Mutating a nanobody against a putative metal transporter ATPase

The surface covered by this nanobody consisted of one face of a helix, the loop after it and the edge of a neighbouring strand. It belonged to a putative metal transporter ATPase from Actinomycetes, of which the sequence here may be a single domain.

Target sequence: MSCCSTNGTCSTTETATVDPAAVTTVFTVAGMTCGHCEQAVGKAVGALEGVRAVRVDVRNGLVSVDSAAGLDDSAVRAAVDEAGYELTGRA

Starting nanobody: QVQLVESGGALVQPGGSLRLSCAASGFTDGILAMRWYRQAPGKEREWVAGINSINGRISYEDSVKGRFTISRDDARNTVYLQMNSLKPEDTAVYYCAARAYDEEARIYGAIYWGQGTQVTVSS

Structure prediction before any mutation:
């Protein structure tokens, strides 16, 4: 339970201990052409269990997902489909 | 500017019940999920329950299924954790967390933490 123990400057609660096992997977997604696409895909994928962070590169059609080990690609595909776009593979 | 306000932690006897609350504010259009975690003394923080705000799906860690219930007040971005049949091993600091968009980092799913509320189950 440490907060502000080093130099008196307090930051947010410590990151979960599973960080070292995080995996980054980059997916290709067709049909993303604008900022609405970014938000729709980013929100849908970012809300999945096991996902820690999502970055969307609309220009190149890339979605980068930081996750716990064992995230199922089918869950990402379902979220992208539900948002109205098509997951076409891994980059 | 974003804030998570927790309440409801207390000392209770085994078999008792508590209801925790977490009110989120300052998250403009960005809450993707709200979750409860807990951390017992000397142990790692563990996920307990969560609500996916995008699709409404609710999930629980196995050891609390049937005893804990998460619910949400959509109008207020507030989640609750009803804890029944409490056991000494449920003793922990309980943290509310929100998963949201971090505009500076351009990350969906950044996690924001509350301060925690102490739950102690002791005879």
């Amino acid at each position: 339970m440490s907060c502000c123990s080093t130099n008196g400057t307090c930051s947010t609660t410590e990151t979960a201990t599973v960080d070292p096992a995080a995996v980054t997977t980059v997916f290709t997604v067709a049909g993303m052409t604008c900022g609405h696409c970014e938000q729709a895909v980013g929100k849908a994928v970012g809300a999945l269990e096991g996902v820690r962070a999502v970055r969307v590169d609309v220009r190149n059609g890339l979605v980068s997902v930081d996750s716990a080990a064992g995230l199922d690609d089918s869950a990402v595909r379902a979220a992208v489909d539900e948002a109205g776009y098509e997951l076409t593979g891994r980059a | 500017q974003v804030q998570l306000v927790e309440s409801g932690g207390a000392l209770v006897q085994p078999g008792g019940s508590l209801r925790l609350s977490c009110a989120a504010s300052g998250f403009t259009d960005g809450i993707l999920a709200m979750r409860w975690y807990r951390q017992a003394p000397g142990k790692e923080r563990e996920w307990v329950a969560g609500i996916n705000s995008i699709n409404g799906r609710i999930s629980y860690e196995d050891s609390v299924k049937g005893r804990f219930t998460i619910s949400r007040d959509d109008a207020r971005n507030t989640v609750y954790l009803q804890m029944n049949s409490l056991k000494p091993e449920d003793t922990a600091v309980y943290y509310c967390a929100a998963r949201a968009y971090d505009e500076e980092a351009r990350i969906y799913g950044a996690i924001y933490w509350g301060q925690g509320t102490q739950v102690t189950v002791s005879s």

All structures and binding effects were a prediction model's estimates, presumably reasonable but never measured. Numbering is sequential along each chain, not by an antibody scheme.

At the start, binder Leu32 in CDR1 and Ile54 in CDR2 rested on the helix, while Ser59 and Arg99 hydrogen-bonded to the target's loop, at Glu49 and the Val51 backbone respectively. In CDR3, Ile107 lay against the strand and Tyr108 spanned strand and helix. Each candidate was made by mutating the best design so far and was judged against it.

The first candidate combined R35L and Y108A. Binder Arg35 grazed target Ala47, Leu48 and Glu49. Tyr108 lay against target Glu38, Gln39, Gly42, Lys43 and Val56, hydrogen-bonding to Glu38 and, backbone to backbone, to Val54. In this mutant, predicted binding was greatly diminished, and no reliable pose emerged. Losing the aromatic ring was a plausible cause, although R35L may have contributed.

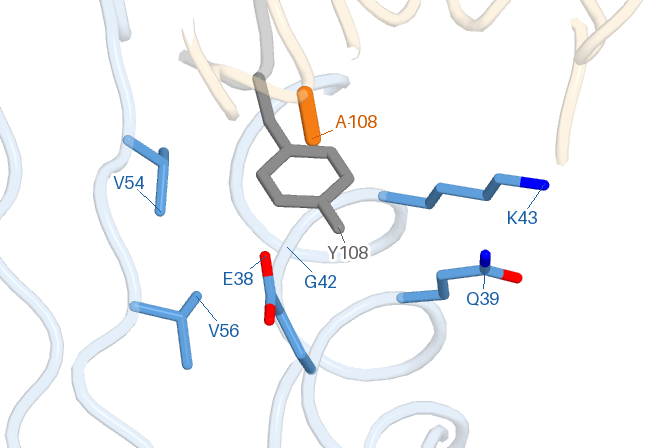
Y108A laid onto the earlier pose, with the old side chain gray, the new one orange and target residues, including Glu38, Gly42 and Lys43, blue. These views use one predicted model apiece and draw its polar contacts as dashes; the text follows the consensus of the predictions, so the two can differ.

I107Y replaced a side chain resting on target Ala53 and Arg55. Its binding outlook was likely neutral, and it was not kept. Tyrosine held both contacts, but the pose shifted and binder Tyr108 lost its hydrogen bond to target Glu38. The strand apparently accepted a larger group without rewarding it.

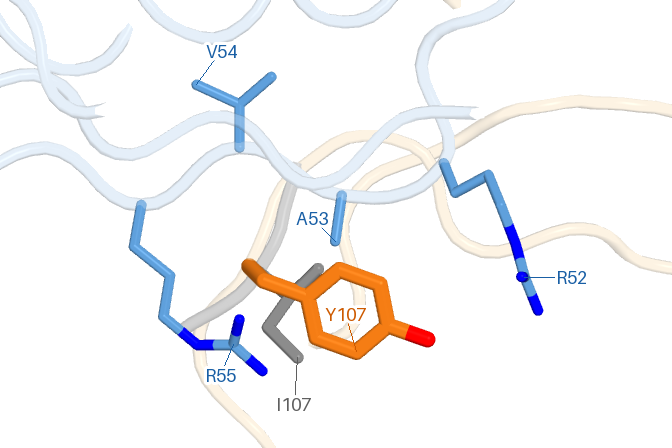
I107Y beside target Arg52, Ala53, Val54 and Arg55.

I111H altered a CDR3 residue with no consistent target contact. The variant showed reduced binding in the prediction. Histidine made no lasting contact either, so the interface did not explain the loss.

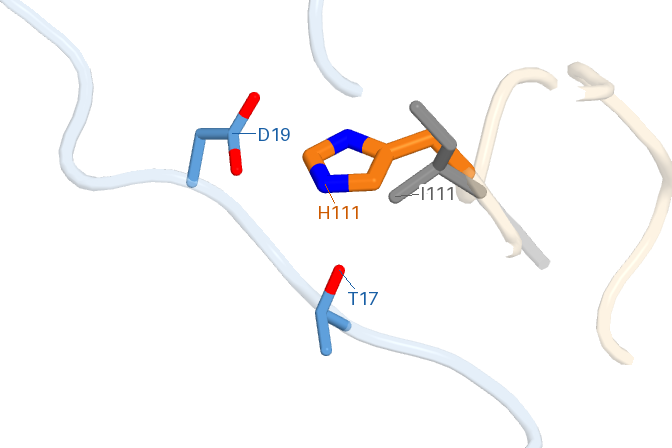
I111H with target Thr17 and Asp19.

I107F returned to the isoleucine lying on target Ala53 and Arg55. With it, the nanobody likely ranked alongside the best design so far as a binder, and Ile107 stayed. Like tyrosine, phenylalanine kept both contacts while the bond from binder Tyr108 to target Glu38 disappeared, suggesting that a ring offered no net advantage.

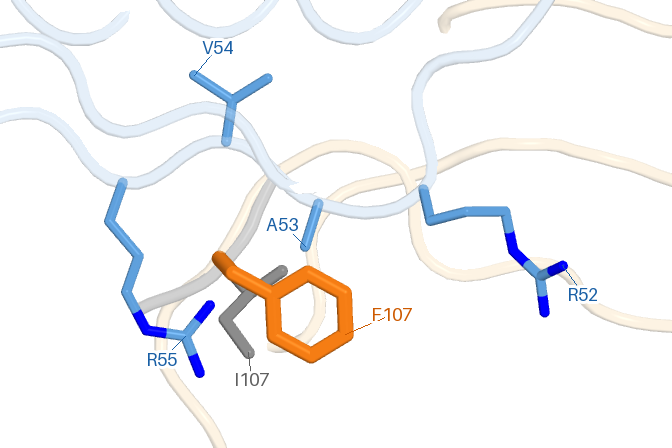
I107F beside target Arg52, Ala53, Val54 and Arg55.

G109Q added a side chain to a CDR3 glycine that brushed target Gly46 and Arg52. The binder bearing it was predicted to engage the target far less tightly, and could not be placed with confidence. Glycine fits tight spaces and allows unusual backbone angles, and either property may have mattered here.

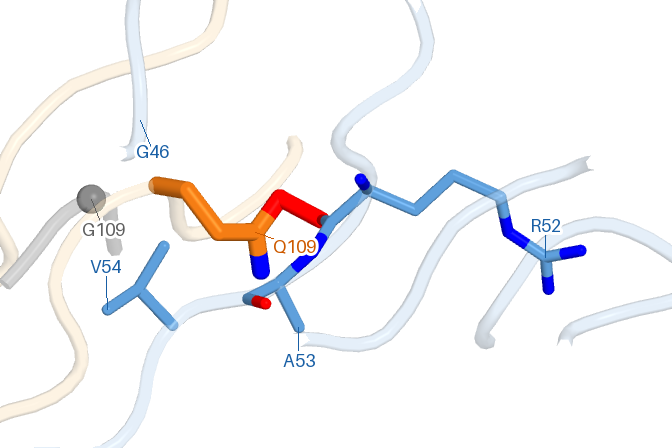
G109Q with target Gly46, Arg52, Ala53 and Val54.

N52M and R106Q came together. Binder Asn52 lightly touched target Ala47, and Arg106 skimmed target Val54 and Arg55. The mutant's modelled binding fell sharply. Without a dependable pose, the contacts could not show which mutation was responsible.

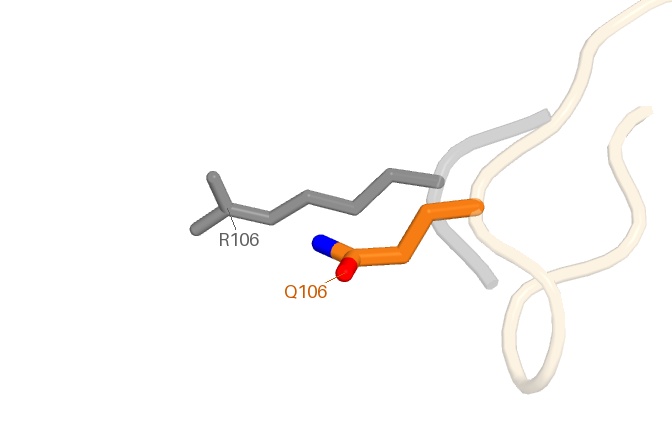
R106Q, with no target residue near enough to be drawn.

The next candidate paired R106K with G109D, at the arginine near target Val54 and Arg55 and the glycine near target Gly46 and Arg52. The predicted binding outlook was strongly negative, with no settled pose. Because lysine preserved the positive charge and replacing Gly109 alone had already hurt, aspartate was the likelier cause.

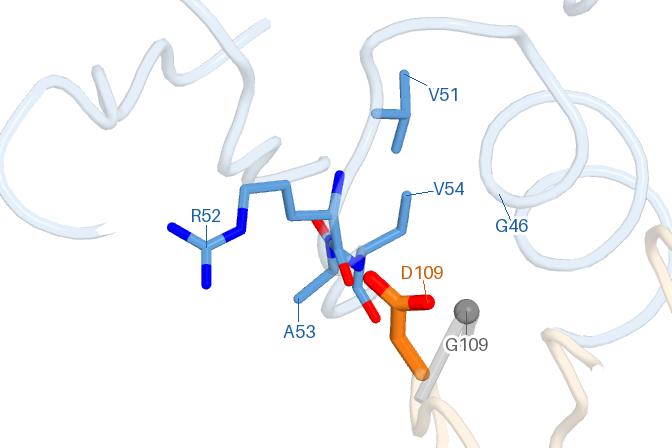
G109D laid onto the earlier pose, near target Gly46, Val51 and Arg52.

R35N and N52M changed two residues that grazed target Ala47, with Arg35 also reaching Leu48 and Glu49. This variant showed much weaker computed binding and no trustworthy pose. Asparagine lacks arginine's reach and its attraction to glutamate, which might have mattered, but neither mutation was tested alone.

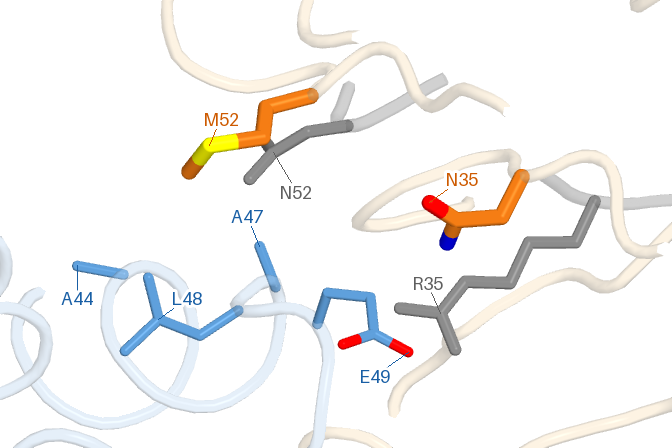
R35N and N52M with target Ala44, Ala47, Leu48 and Glu49.

G30S and A110V altered a CDR1 glycine without regular target contact and a CDR3 alanine that just reached target Arg52. With both, the nanobody likely ranked above the starting design as a binder, and it became the best design so far. Ser30 formed a hydrogen bond to target Lys43, while Val110 still only brushed Arg52. A hydroxyl suits lysine's amino group, so the new bond offered an explanation, though the valine could have helped too.

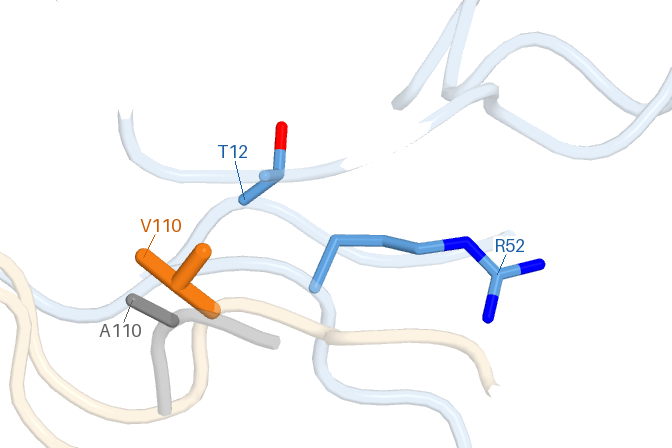
A110V with target Thr12 and Arg52.

On that background came I54V and N55G. Binder Ile54 sat against target Lys43, Ala44 and Ala47, and Asn55 lightly touched target Glu82. The binder bearing the pair was expected to hold the target far less tightly. Valine retained only Lys43, glycine made no stable contact, and binder Leu32 lost its packing against Ala47. Thinner coverage of the helix probably hurt, but could not be assigned to either mutation.

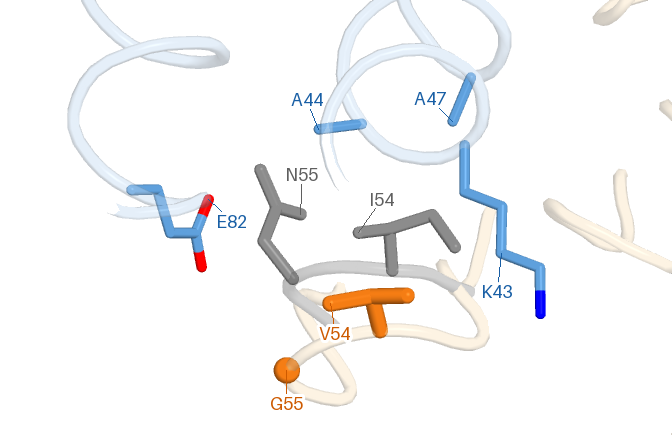
I54V and N55G with target Lys43, Ala44, Ala47 and Glu82.

Another candidate joined I54V, at the same helix contact, with S53Y, at a serine that had no steady target partner. Predicted binding was enhanced, and both mutations were carried forward. The pose shifted and binder Tyr108 lost its contact with target Val56, but this time the valine covered Lys43, Ala44 and Ala47. Binder Tyr53 made no consistent contact, so any benefit from it was presumably indirect. How well valine fitted seemed to depend on its CDR2 neighbours.

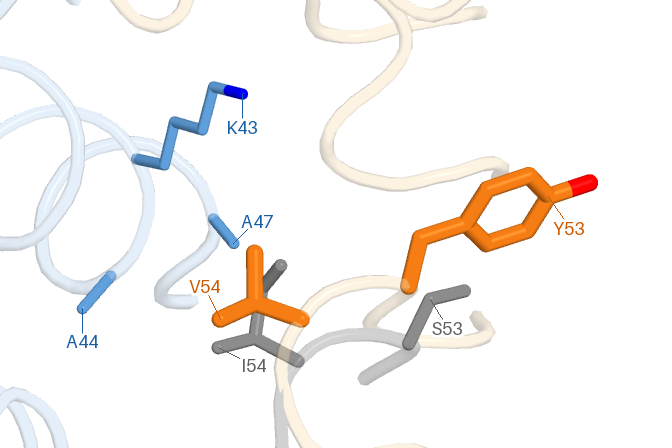
I54V and S53Y with target Lys43, Ala44 and Ala47.

V54S then put a polar group where binder Val54 met target Lys43, Ala44 and Ala47. The binding outlook was likely negative, and valine stayed. In a shifted pose, serine merely grazed Lys43 and Ala44, although binder Asn55 gained a hydrogen bond to target Glu82. The alanine methyl groups and lysine's hydrocarbon stem probably favored a nonpolar partner.

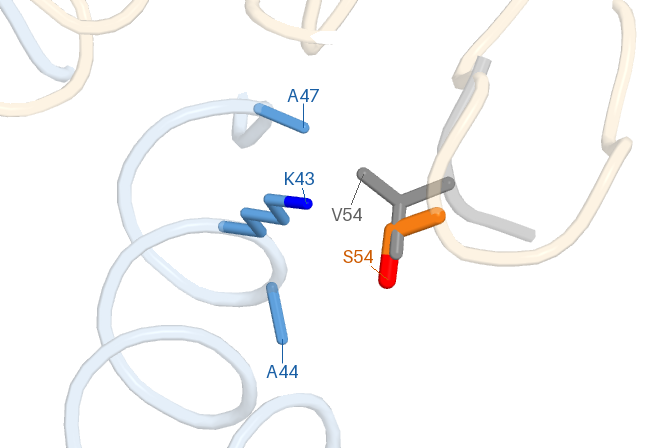
V54S with target Lys43, Ala44 and Ala47.

A105R introduced a charge at a CDR3 position lacking any stable target contact. The variant showed essentially unchanged binding in the model and was set aside. Arginine found no lasting partner, which probably explained its small effect.

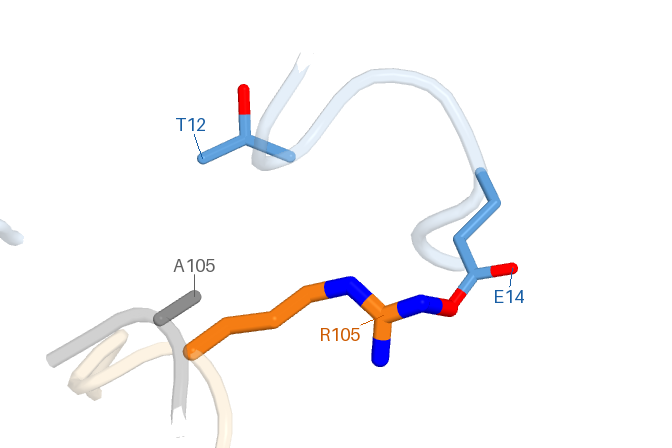
A105R with target Thr12 and Glu14.

S59I accompanied G109K. Binder Ser59 by now only brushed target Glu49, and Gly109 still skimmed target Gly46 and Arg52. With these mutations, the nanobody likely ranked far below the best design so far as a binder. Its pose was uncertain, consistent with a need for glycine at 109, though S59I may have added to the loss.

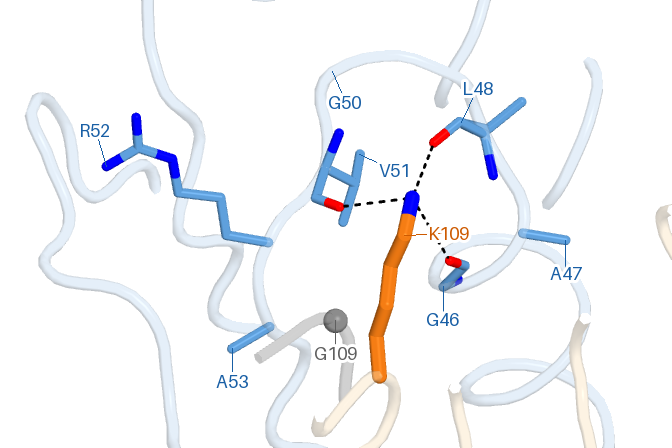
G109K with target residues including Gly46, Val51 and Arg52.

Y108I replaced the tyrosine that hydrogen-bonded to target Glu38 and the Val54 backbone and also lay against Gln39, Gly42 and Lys43. The binder bearing it was predicted to engage the target much less tightly, with no convincing pose. Hydrophobicity alone appeared insufficient, as branched isoleucine supplies neither a flat ring to lie over Gly42 nor a hydroxyl for Glu38.

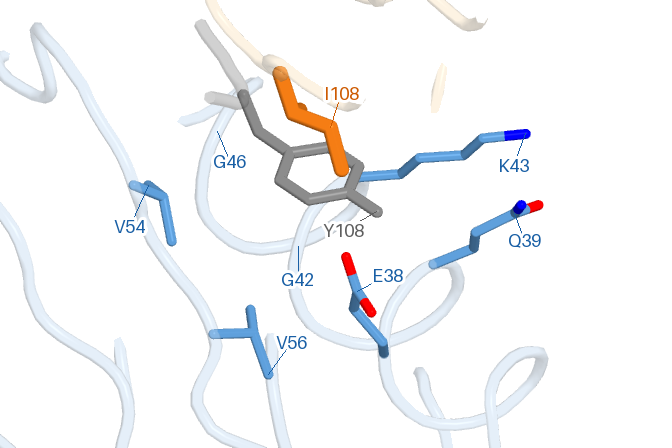
Y108I laid onto the earlier pose, near target Glu38, Gln39, Gly42 and Lys43.

N52M and G109D were combined next, changing light contacts with target Ala47 and with Gly46 and Arg52, respectively. Computed binding was greatly diminished, and the mutant had no reliable placement. Every candidate that lost Gly109 had fared this way, so the effect of N52M itself remained unresolved.

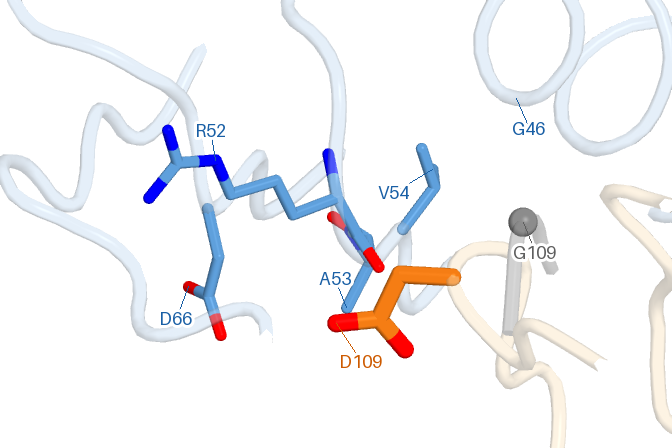
G109D laid onto the earlier pose, near target Gly46, Arg52 and Ala53.

R99A shortened a CDR3 arginine that now lay against target Arg52, bringing like charges together. The variant showed improved predicted binding and was kept. Ala99 just touched target Gly46, and the pose shifted. Binder framework residue Tyr37 gained packing and a hydrogen bond with target Glu49, while Asn55 bonded to target Glu82. Removing the repulsion and bulk probably let the nanobody settle into these contacts.

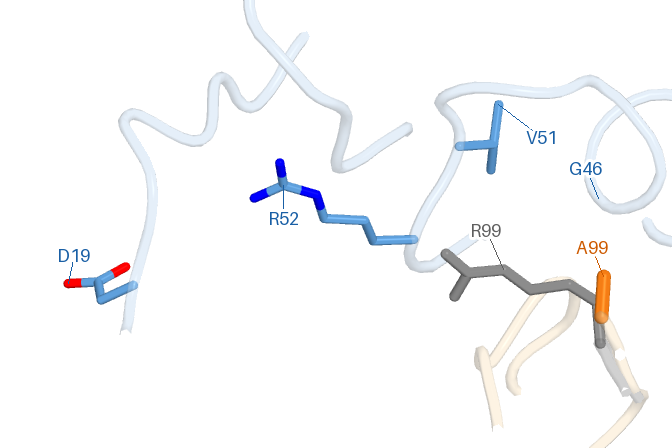
R99A with target Asp19, Gly46, Val51 and Arg52.

The best design overall carried G30S, S53Y, I54V, R99A and A110V. It was predicted to bind far better than the starting nanobody, with a confidently modelled interface.

Final nanobody: QVQLVESGGALVQPGGSLRLSCAASGFTDSILAMRWYRQAPGKEREWVAGINYVNGRISYEDSVKGRFTISRDDARNTVYLQMNSLKPEDTAVYYCAAAAYDEEARIYGVIYWGQGTQVTVSS

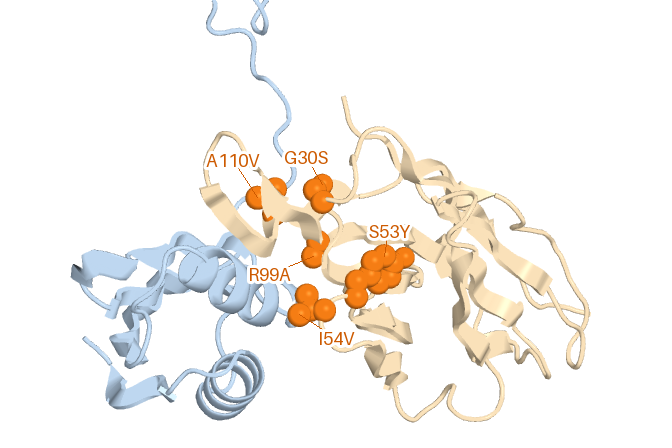
The final complex, with the target pale blue, the binder pale orange and side chains that differ from the start as orange spheres.

Taken together, the predictions favored a binder anchored by Tyr108, with its ring on the helix and hydrogen bonds to target Glu38 and the Val54 backbone, and with glycine beside it at 109. Nonpolar side chains at binder positions 32 and 54 covered the helix around target Lys43 and Ala47. Position 107 accepted isoleucine or an aromatic ring against the strand.

Around that core, the favored design met the target's acidic residues with polar and positive partners. Binder Arg106 formed a salt bridge with target Glu38, binder Arg57 and Asn55 paired with Glu82, and binder Arg35, Tyr37 and Trp47 gathered around Glu49, with Arg35 also bonding to the backbone of target Ala47 and Leu48. Ser30 with Val110, and Tyr53 with Val54, were supported only as pairs. The predictions argued against replacing Tyr108 or Gly109, placing serine at 54 or histidine at 111, and leaving a long, positive side chain at 99 beside target Arg52.